Student: The serine that carries the phosphopantetheine arm of acyl carrier protein sits in our target site, among acidic and hydrophobic side chains. What suits such a surface?

The target sequence is: MSNIEERVKKVIAERLSVDEGEIKNESHFIDDLGADSLDLVELVMDLETEFDITIEDEQAEKITSVQSAIDQIEANIG

The starting minibinder, 84 residues long, is: MSEEVRRVLLRWFSDDYVEALAWLVRREIRSFRRRGLEEGLARRVFEAIRDIVERRVRPRVRGEGDLQEFLRAVRELIREEVAQ

Here is the predicted structure of the unmutated complex.
Amino acid sequence: MSNIEERVKKVIAERLSVDEGEIKNESHFIDDLGADSLDLVELVMDLETEFDITIEDEQAEKITSVQSAIDQIEANIG
Amino acid sequence: MSEEVRRVLLRWFSDDYVEALAWLVRREIRSFRRRGLEEGLARRVFEAIRDIVERRVRPRVRGEGDLQEFLRAVRELIREEVAQ
Repeated sequence: MSNIEERVKKVIAERLSVDEGEIKNESHFIDDLGADSLDLVELVMDLETEFDITIEDEQAEKITSVQSAIDQIEANIG
Repeated sequence: MSEEVRRVLLRWFSDDYVEALAWLVRREIRSFRRRGLEEGLARRVFEAIRDIVERRVRPRVRGEGDLQEFLRAVRELIREEVAQ
């Protein structure tokens, strides 16, 4: 598991109050992890803080699953 | 958003929460616009997020008057964002 993947799952677990061990890369935040739309926006803000990056609105809209969050963070870092 | 709207929202929520709400509003506006649902856009956005924001503010307000003041500020935020 990559360092980014581990850090993302930890952030998700804390924000959404789910067990880190139950988070799969293919999990969808709303459909699988119980997030509402505001939870998702707050999660993106948490990820910006964790990785010290800015996630533009266009990129944030693509963040619907754990894997897509990882993908957008990797694209942002570079 | 205007300083007036922000000040009202801050009565119940943190700066971070207000920023998140503004982001959510912009996201909903874009979603409706992509679907061609331009008529009554502000109303559509409000209806889409009303239950979420009401649920979050309900424990923080003293009664219905505060709730309505908060919801009015959310509507104004939406109108301001639609106008942009």

Tutor: We can compare each variant with the current lead, initially that starting design. All the structures and binding effects here come from computational prediction, not from laboratory measurement.

Student: What does Arg26Glu do in the binder's second helix?

Tutor: Arg26 has no consistent contact with the target. Predicted binding is much weaker with glutamate, and the binder cannot be placed reliably. Reversing a charge near an acidic surface may cause repulsion even without direct contact.

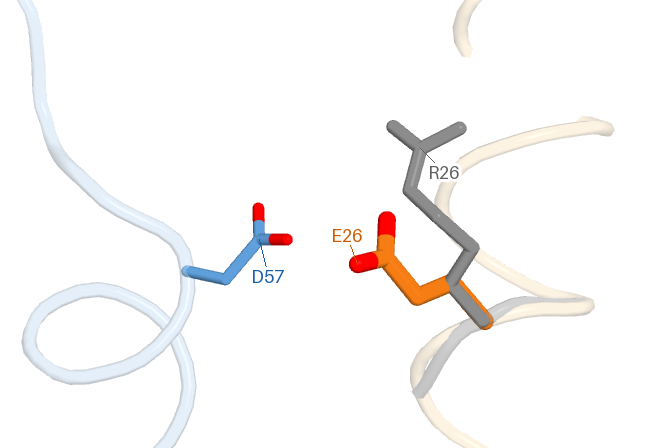
Arg26Glu overlaid on the earlier pose near target Asp57, with the old side chain gray, the new one orange and target residues blue. The close-ups each come from a single predicted structure, whose polar contacts are dashed; the description keeps to bonds found in a majority of the models.

Student: And Arg56Tyr, in the third helix?

Tutor: Arg56 forms salt bridges with target Asp36, Asp39 and Glu42, and rests against Leu38. The variant is predicted to bind worse, with no dependable docking arrangement. Tyrosine probably cannot replace a positive charge among those carboxylates.

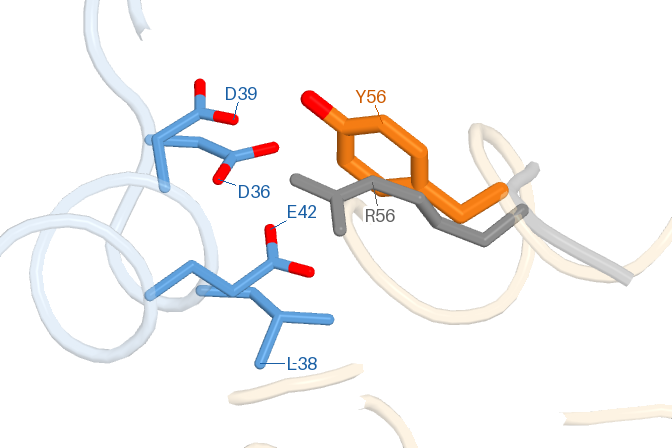
Arg56Tyr overlaid on the earlier pose, with target Asp36, Leu38, Asp39 and Glu42.

Student: What about Ala20Trp together with Arg56Ala?

Tutor: Ala20, in the second helix, grazes target Leu38, Val41, Glu42 and Met45, while Arg56 holds those salt bridges. The calculation strongly disfavors the pair and leaves its placement uncertain. Crowding by tryptophan, lost charge, or both could be responsible.

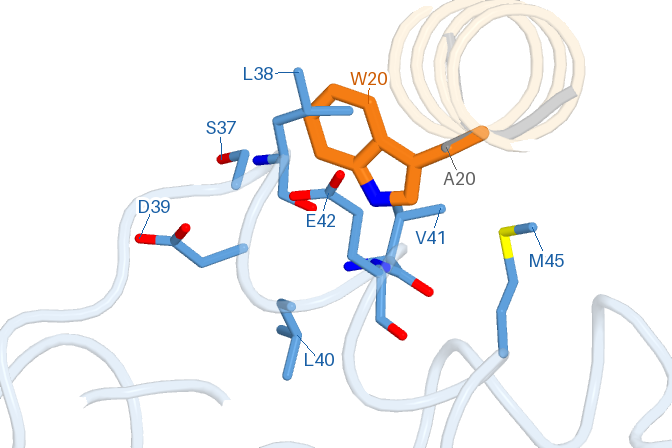
Ala20Trp overlaid on the earlier pose, with target residues including Leu38, Val41, Glu42 and Met45.

Student: How does Glu19Lys fare?

Tutor: Glu19, in the second helix, lies against target Met45. Predicted binding is improved, so this becomes the current lead. Lysine only brushes Met45, which suggests the benefit comes from a better charge match with the acidic target.

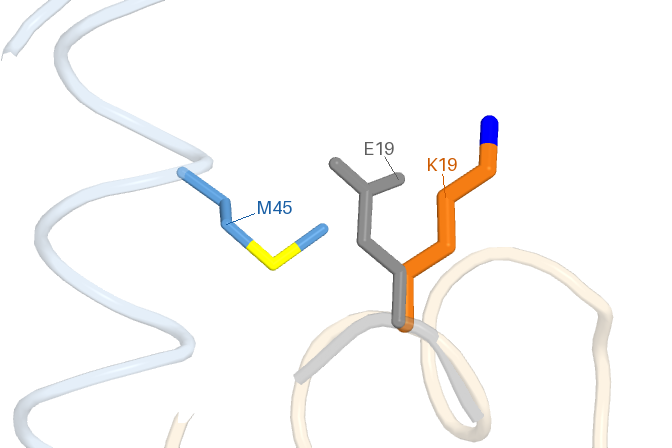
Glu19Lys beside target Met45.

Student: What happens with Leu24Phe, farther along that helix?

Tutor: Leu24 sits against target Ser37 and Leu38. This change is disfavored by the calculation. Phenylalanine keeps both contacts and also reaches Val41, so the contacts alone don't explain the loss; perhaps the rigid ring fits less comfortably.

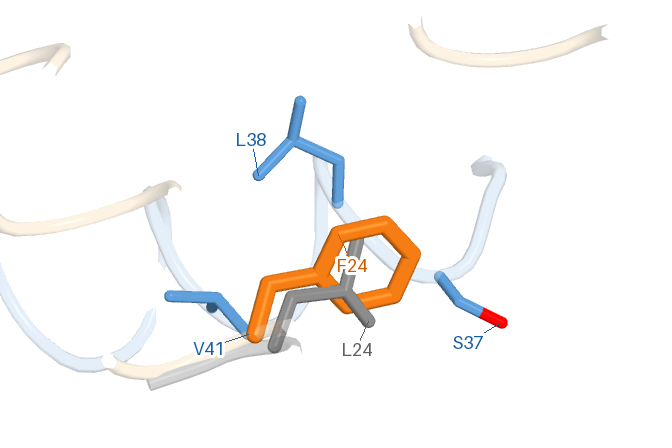
Leu24Phe with target Ser37, Leu38 and Val41.

Student: And Ile52Thr, in the third helix?

Tutor: Ile52 touches target Asp36 and Leu38. Predicted binding is reduced. Threonine retains only the Leu38 contact, and being smaller and more polar, it probably covers this patch less well.

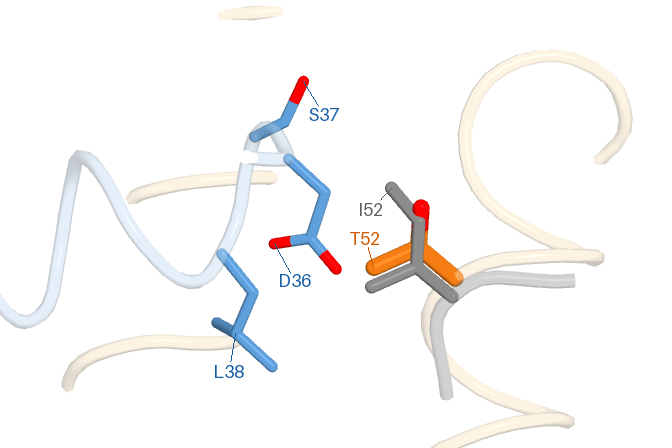
Ile52Thr with target Asp36, Ser37 and Leu38.

Student: What does Arg30Glu do?

Tutor: From the second helix, Arg30 makes salt bridges to target Asp57 and Glu61. The variant is predicted to bind far worse, and no trustworthy pose emerges. Glutamate likely turns attraction to those acids into repulsion.

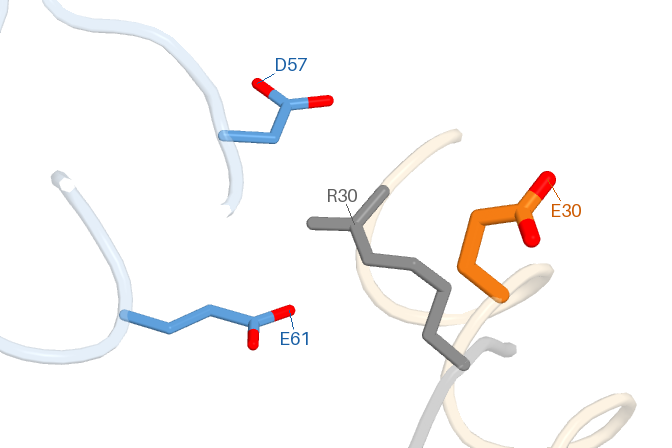
Arg30Glu with target Asp57 and Glu61.

Student: Suppose Asp16Gly comes with Arg55Val?

Tutor: Asp16, in the second helix, lightly touches target Met45, and Arg55, in the third, just reaches target Asp36. Predicted binding is weaker. Glycine still skims Met45, while valine has no lasting contact. A looser helix or the lost positive charge might matter, but the two cannot be separated.

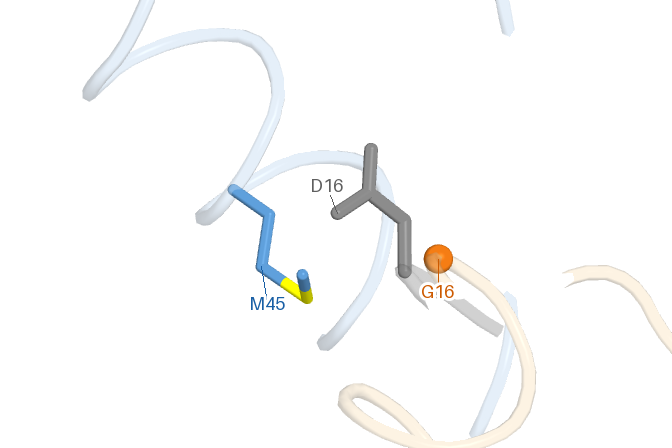
Asp16Gly beside target Met45.

Student: What about Trp23Leu with Ile52Thr?

Tutor: Trp23, in the second helix, nestles among target Val41, Val44, Met45, Asp57 and Ala60, and hydrogen-bonds to Asp57. Ile52 meets target Asp36 and Leu38. Predicted binding is greatly reduced, with no reliable placement. Ile52Thr alone costs less, so losing tryptophan's broad ring and hydrogen bond probably adds to the damage.

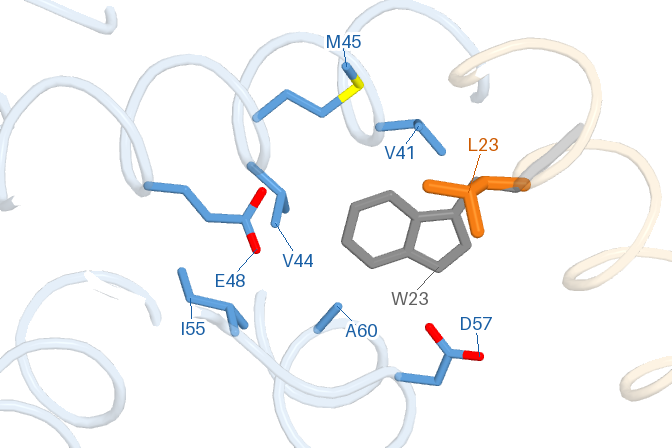
Trp23Leu overlaid on the earlier pose, with target residues including Val41, Val44, Met45 and Asp57.

Student: How about Arg27Leu, a helical turn beyond that tryptophan?

Tutor: In the current lead, Arg27 makes only glancing contact with target Ser37, Leu40 and Val41. Predicted binding is much stronger, and the change joins Glu19Lys in the current lead. Leucine lies against target Asp57 and Glu61. Binder Trp23 trades packing against target Asp57 for Ile55, while binder Arg30 loses its Asp57 salt bridge and settles against Glu61. A compact nonpolar side chain may let the helix seat better.

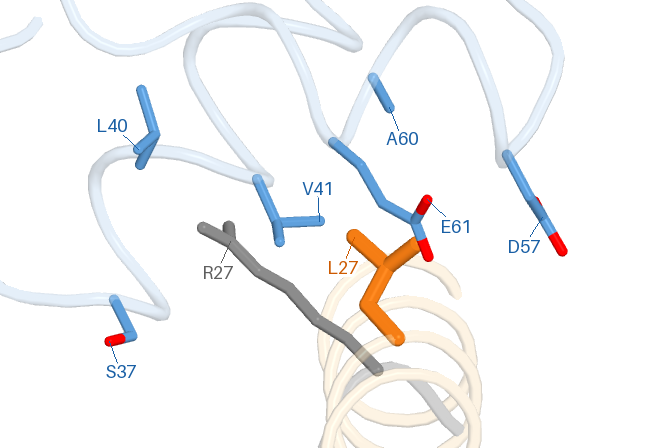
Arg27Leu with target Ser37, Leu40, Val41, Asp57, Ala60 and Glu61.

Student: What follows from Lys19Phe plus Glu28Ile?

Tutor: Both positions are in the second helix, Lys19 brushing target Met45 and Glu28 brushing target Ser37. The pair is heavily disfavored by the calculation, and its docking is uncertain. Losing lysine's charge could contribute, as could exposing greasy side chains, but neither change is isolated.

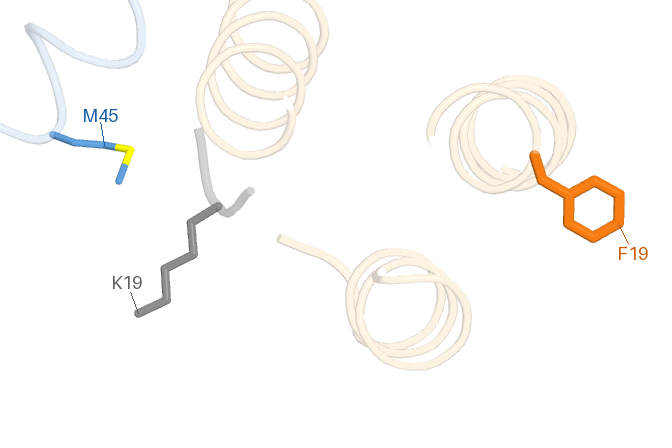
Lys19Phe overlaid on the earlier pose, beside target Met45.

Student: And Trp23His with Arg56Ser?

Tutor: Trp23 now contacts target Val41, Val44, Met45, Glu48, Ile55 and Ala60, keeping its hydrogen bond, while Arg56 bridges to target Asp36, Asp39 and Glu42. This variant is predicted to bind much worse. The binder adopts a different pose in which neither new residue steadily meets the target, plausibly because two anchors disappear together.

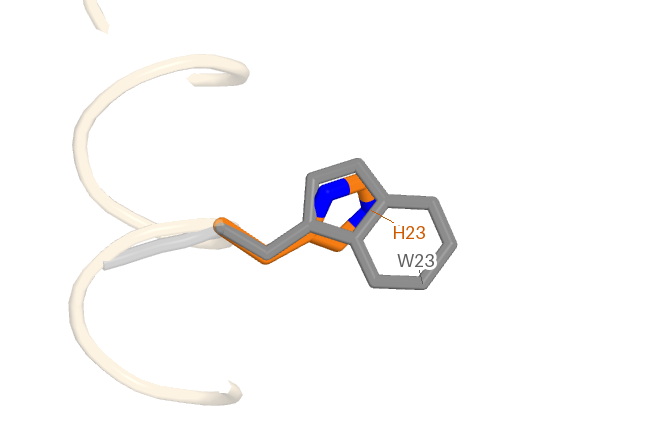
Trp23His with the old binder overlaid on the new pose, and no target residue close enough to draw.

Student: What does Ala20Val do?

Tutor: Ala20 sits just within reach of target Leu38, Val41, Glu42 and Met45. Predicted binding is sharply reduced. Valine presses against all of them; elsewhere, binder Leu27 gains target Ala60, and binder Arg30 loses its packing against target Glu61. The space probably suits only a small residue, consistent with the tryptophan-containing variant, and valine also favors helices less than alanine.

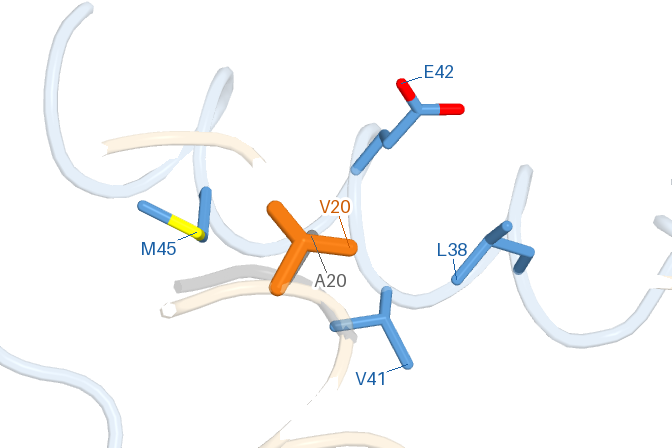
Ala20Val with target Leu38, Val41, Glu42 and Met45.

Student: And Leu27His?

Tutor: Leu27 rests on target Asp57 and Glu61. With histidine, predicted binding is far weaker and the pose is unresolved. Since leucine outperforms arginine too, this position seems to reward nonpolar packing despite its acidic neighbors.

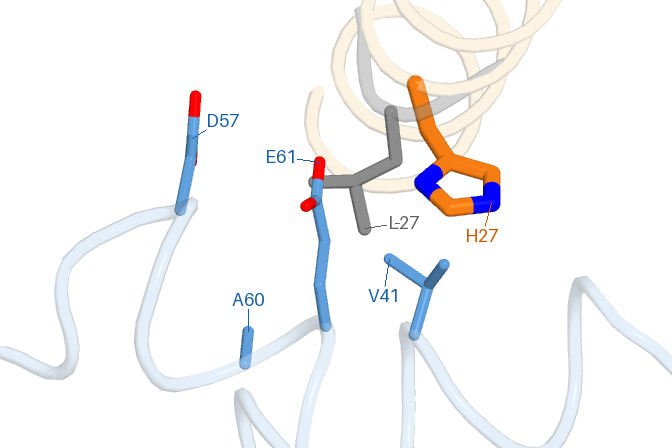
Leu27His with target Val41, Asp57, Ala60 and Glu61.

Student: How do Arg26Asp and Arg30Val fare together?

Tutor: In the current lead, Arg26 forms a salt bridge with target Asp57; Arg30 touches that residue and bridges to target Glu61. The calculation strongly disfavors the variant and finds no convincing placement. Removing two positive charges and adding a negative one likely spoils the match to this patch, though each change's share is unknown.

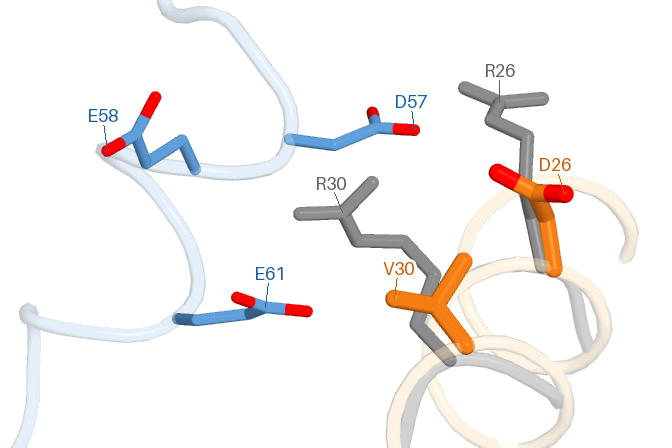
Arg30Val and Arg26Asp overlaid on the earlier pose, with target Asp57, Glu58 and Glu61.

Student: What about Asp16Ser with Arg34Lys?

Tutor: Asp16 grazes target Met45, and Arg34, far along the same helix, has a salt bridge to target Glu61. The pair is predicted to bind far worse. Serine keeps the light touch and lysine keeps the bridge, so the contacts leave this result unexplained.

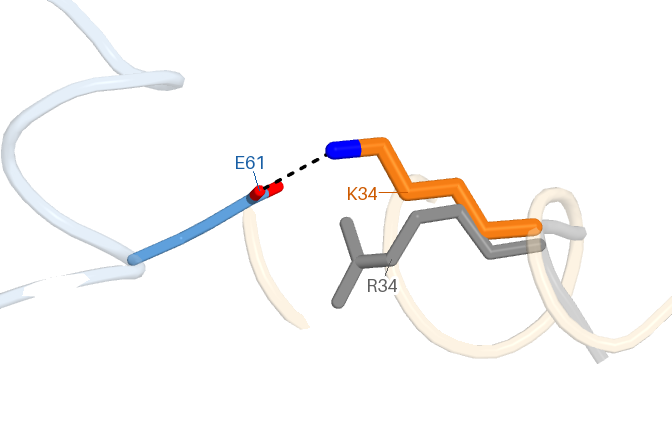
Arg34Lys beside target Glu61.

Student: And Arg34Glu by itself?

Tutor: It replaces the same arginine that pairs with target Glu61. Predicted binding is weaker. The new glutamate sits near Glu61, presumably repelling it.

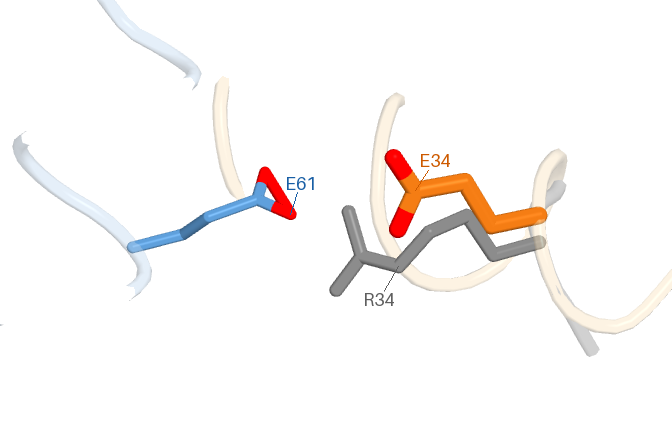
Arg34Glu beside target Glu61.

Student: What happens with Arg55Lys?

Tutor: Arg55 currently forms a salt bridge with target Asp36. Predicted binding is essentially unchanged, and the current lead keeps arginine. Lysine has no persistent contact, suggesting this bridge contributes little, or that nearby positive charge is enough.

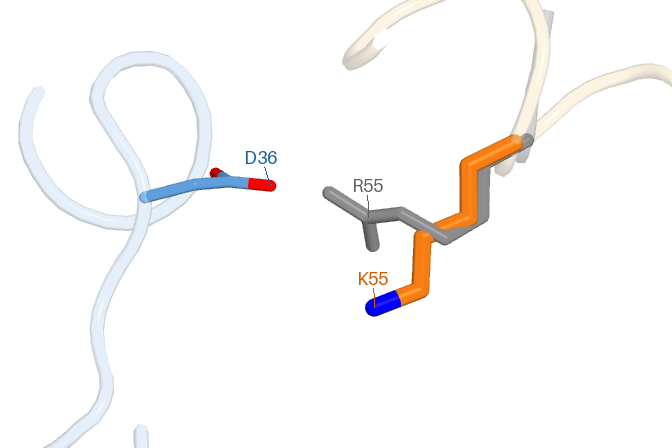
Arg55Lys beside target Asp36.

Student: How about Asp16Phe with Tyr17Glu?

Tutor: Asp16 skims target Met45, and neighboring Tyr17 leans on target Leu38. The pair is favored by the calculation and enters the current lead. Phenylalanine lies against target Arg15, Glu42 and Met45, while the new glutamate approaches the like-charged Glu42. Binder Phe13, in a loop, now meets Leu38, and binder Ala20 settles against Glu42. Binder Arg30 loses its packing against target Glu61, and binder Arg56 its bridge to target Asp36. The added packing may outweigh these costs, but neither change can take sole credit.

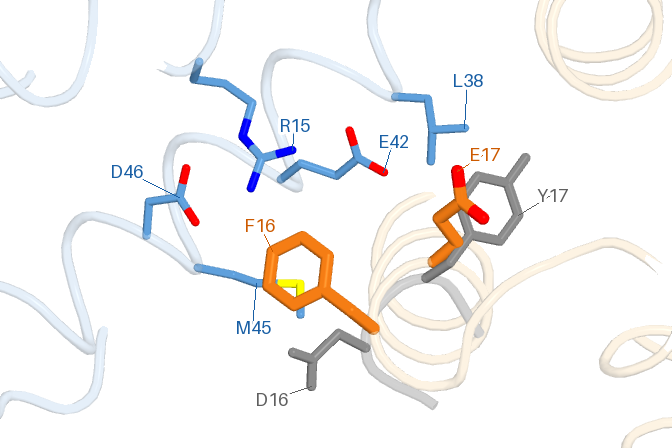
Asp16Phe and Tyr17Glu with target Arg15, Leu38, Glu42, Met45 and Asp46.

Student: Which design comes out best overall?

Tutor: The one carrying Asp16Phe, Tyr17Glu, Glu19Lys and Arg27Leu. It is predicted to bind far better than the start, with a confidently modelled interface.

Its sequence is: MSEEVRRVLLRWFSDFEVKALAWLVRLEIRSFRRRGLEEGLARRVFEAIRDIVERRVRPRVRGEGDLQEFLRAVRELIREEVAQ

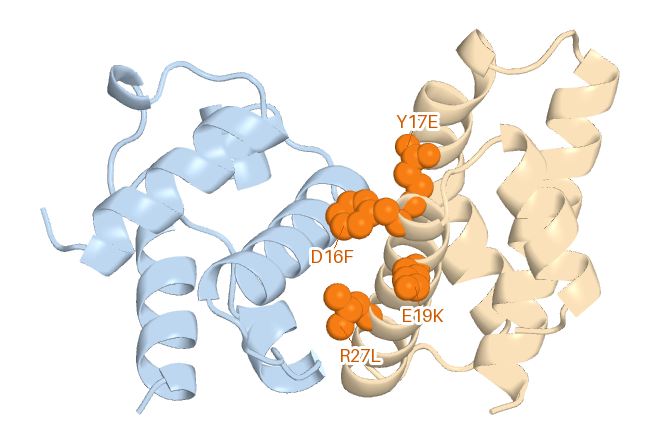
The final complex, with the target pale blue, the binder pale orange and side chains that differ from the start as orange spheres.

Student: So what does this target want from a binder?

Tutor: The predictions favor a closely fitted nonpolar center flanked by positive charge. On the binder, that center has a broad Trp23 against the target's Val41, Val44 and Met45, a small Ala20, and aliphatic side chains at Leu24, Leu27 and Ile52. Binder Phe16 extends it, although its support comes only in combination with Glu17.

Around it, the predictions favor binder Arg56 facing target Asp39 and Glu42, and binder Arg26, Arg30 and Arg34 toward target Asp57 and Glu61. They prefer lysine to glutamate at binder position 19 and accept either arginine or lysine at 55. They argue against acids at 26, 30 or 34, a smaller residue at 23, polar replacements at 27 or 52, and extra bulk at 20 or 24, even when that bulk adds contacts.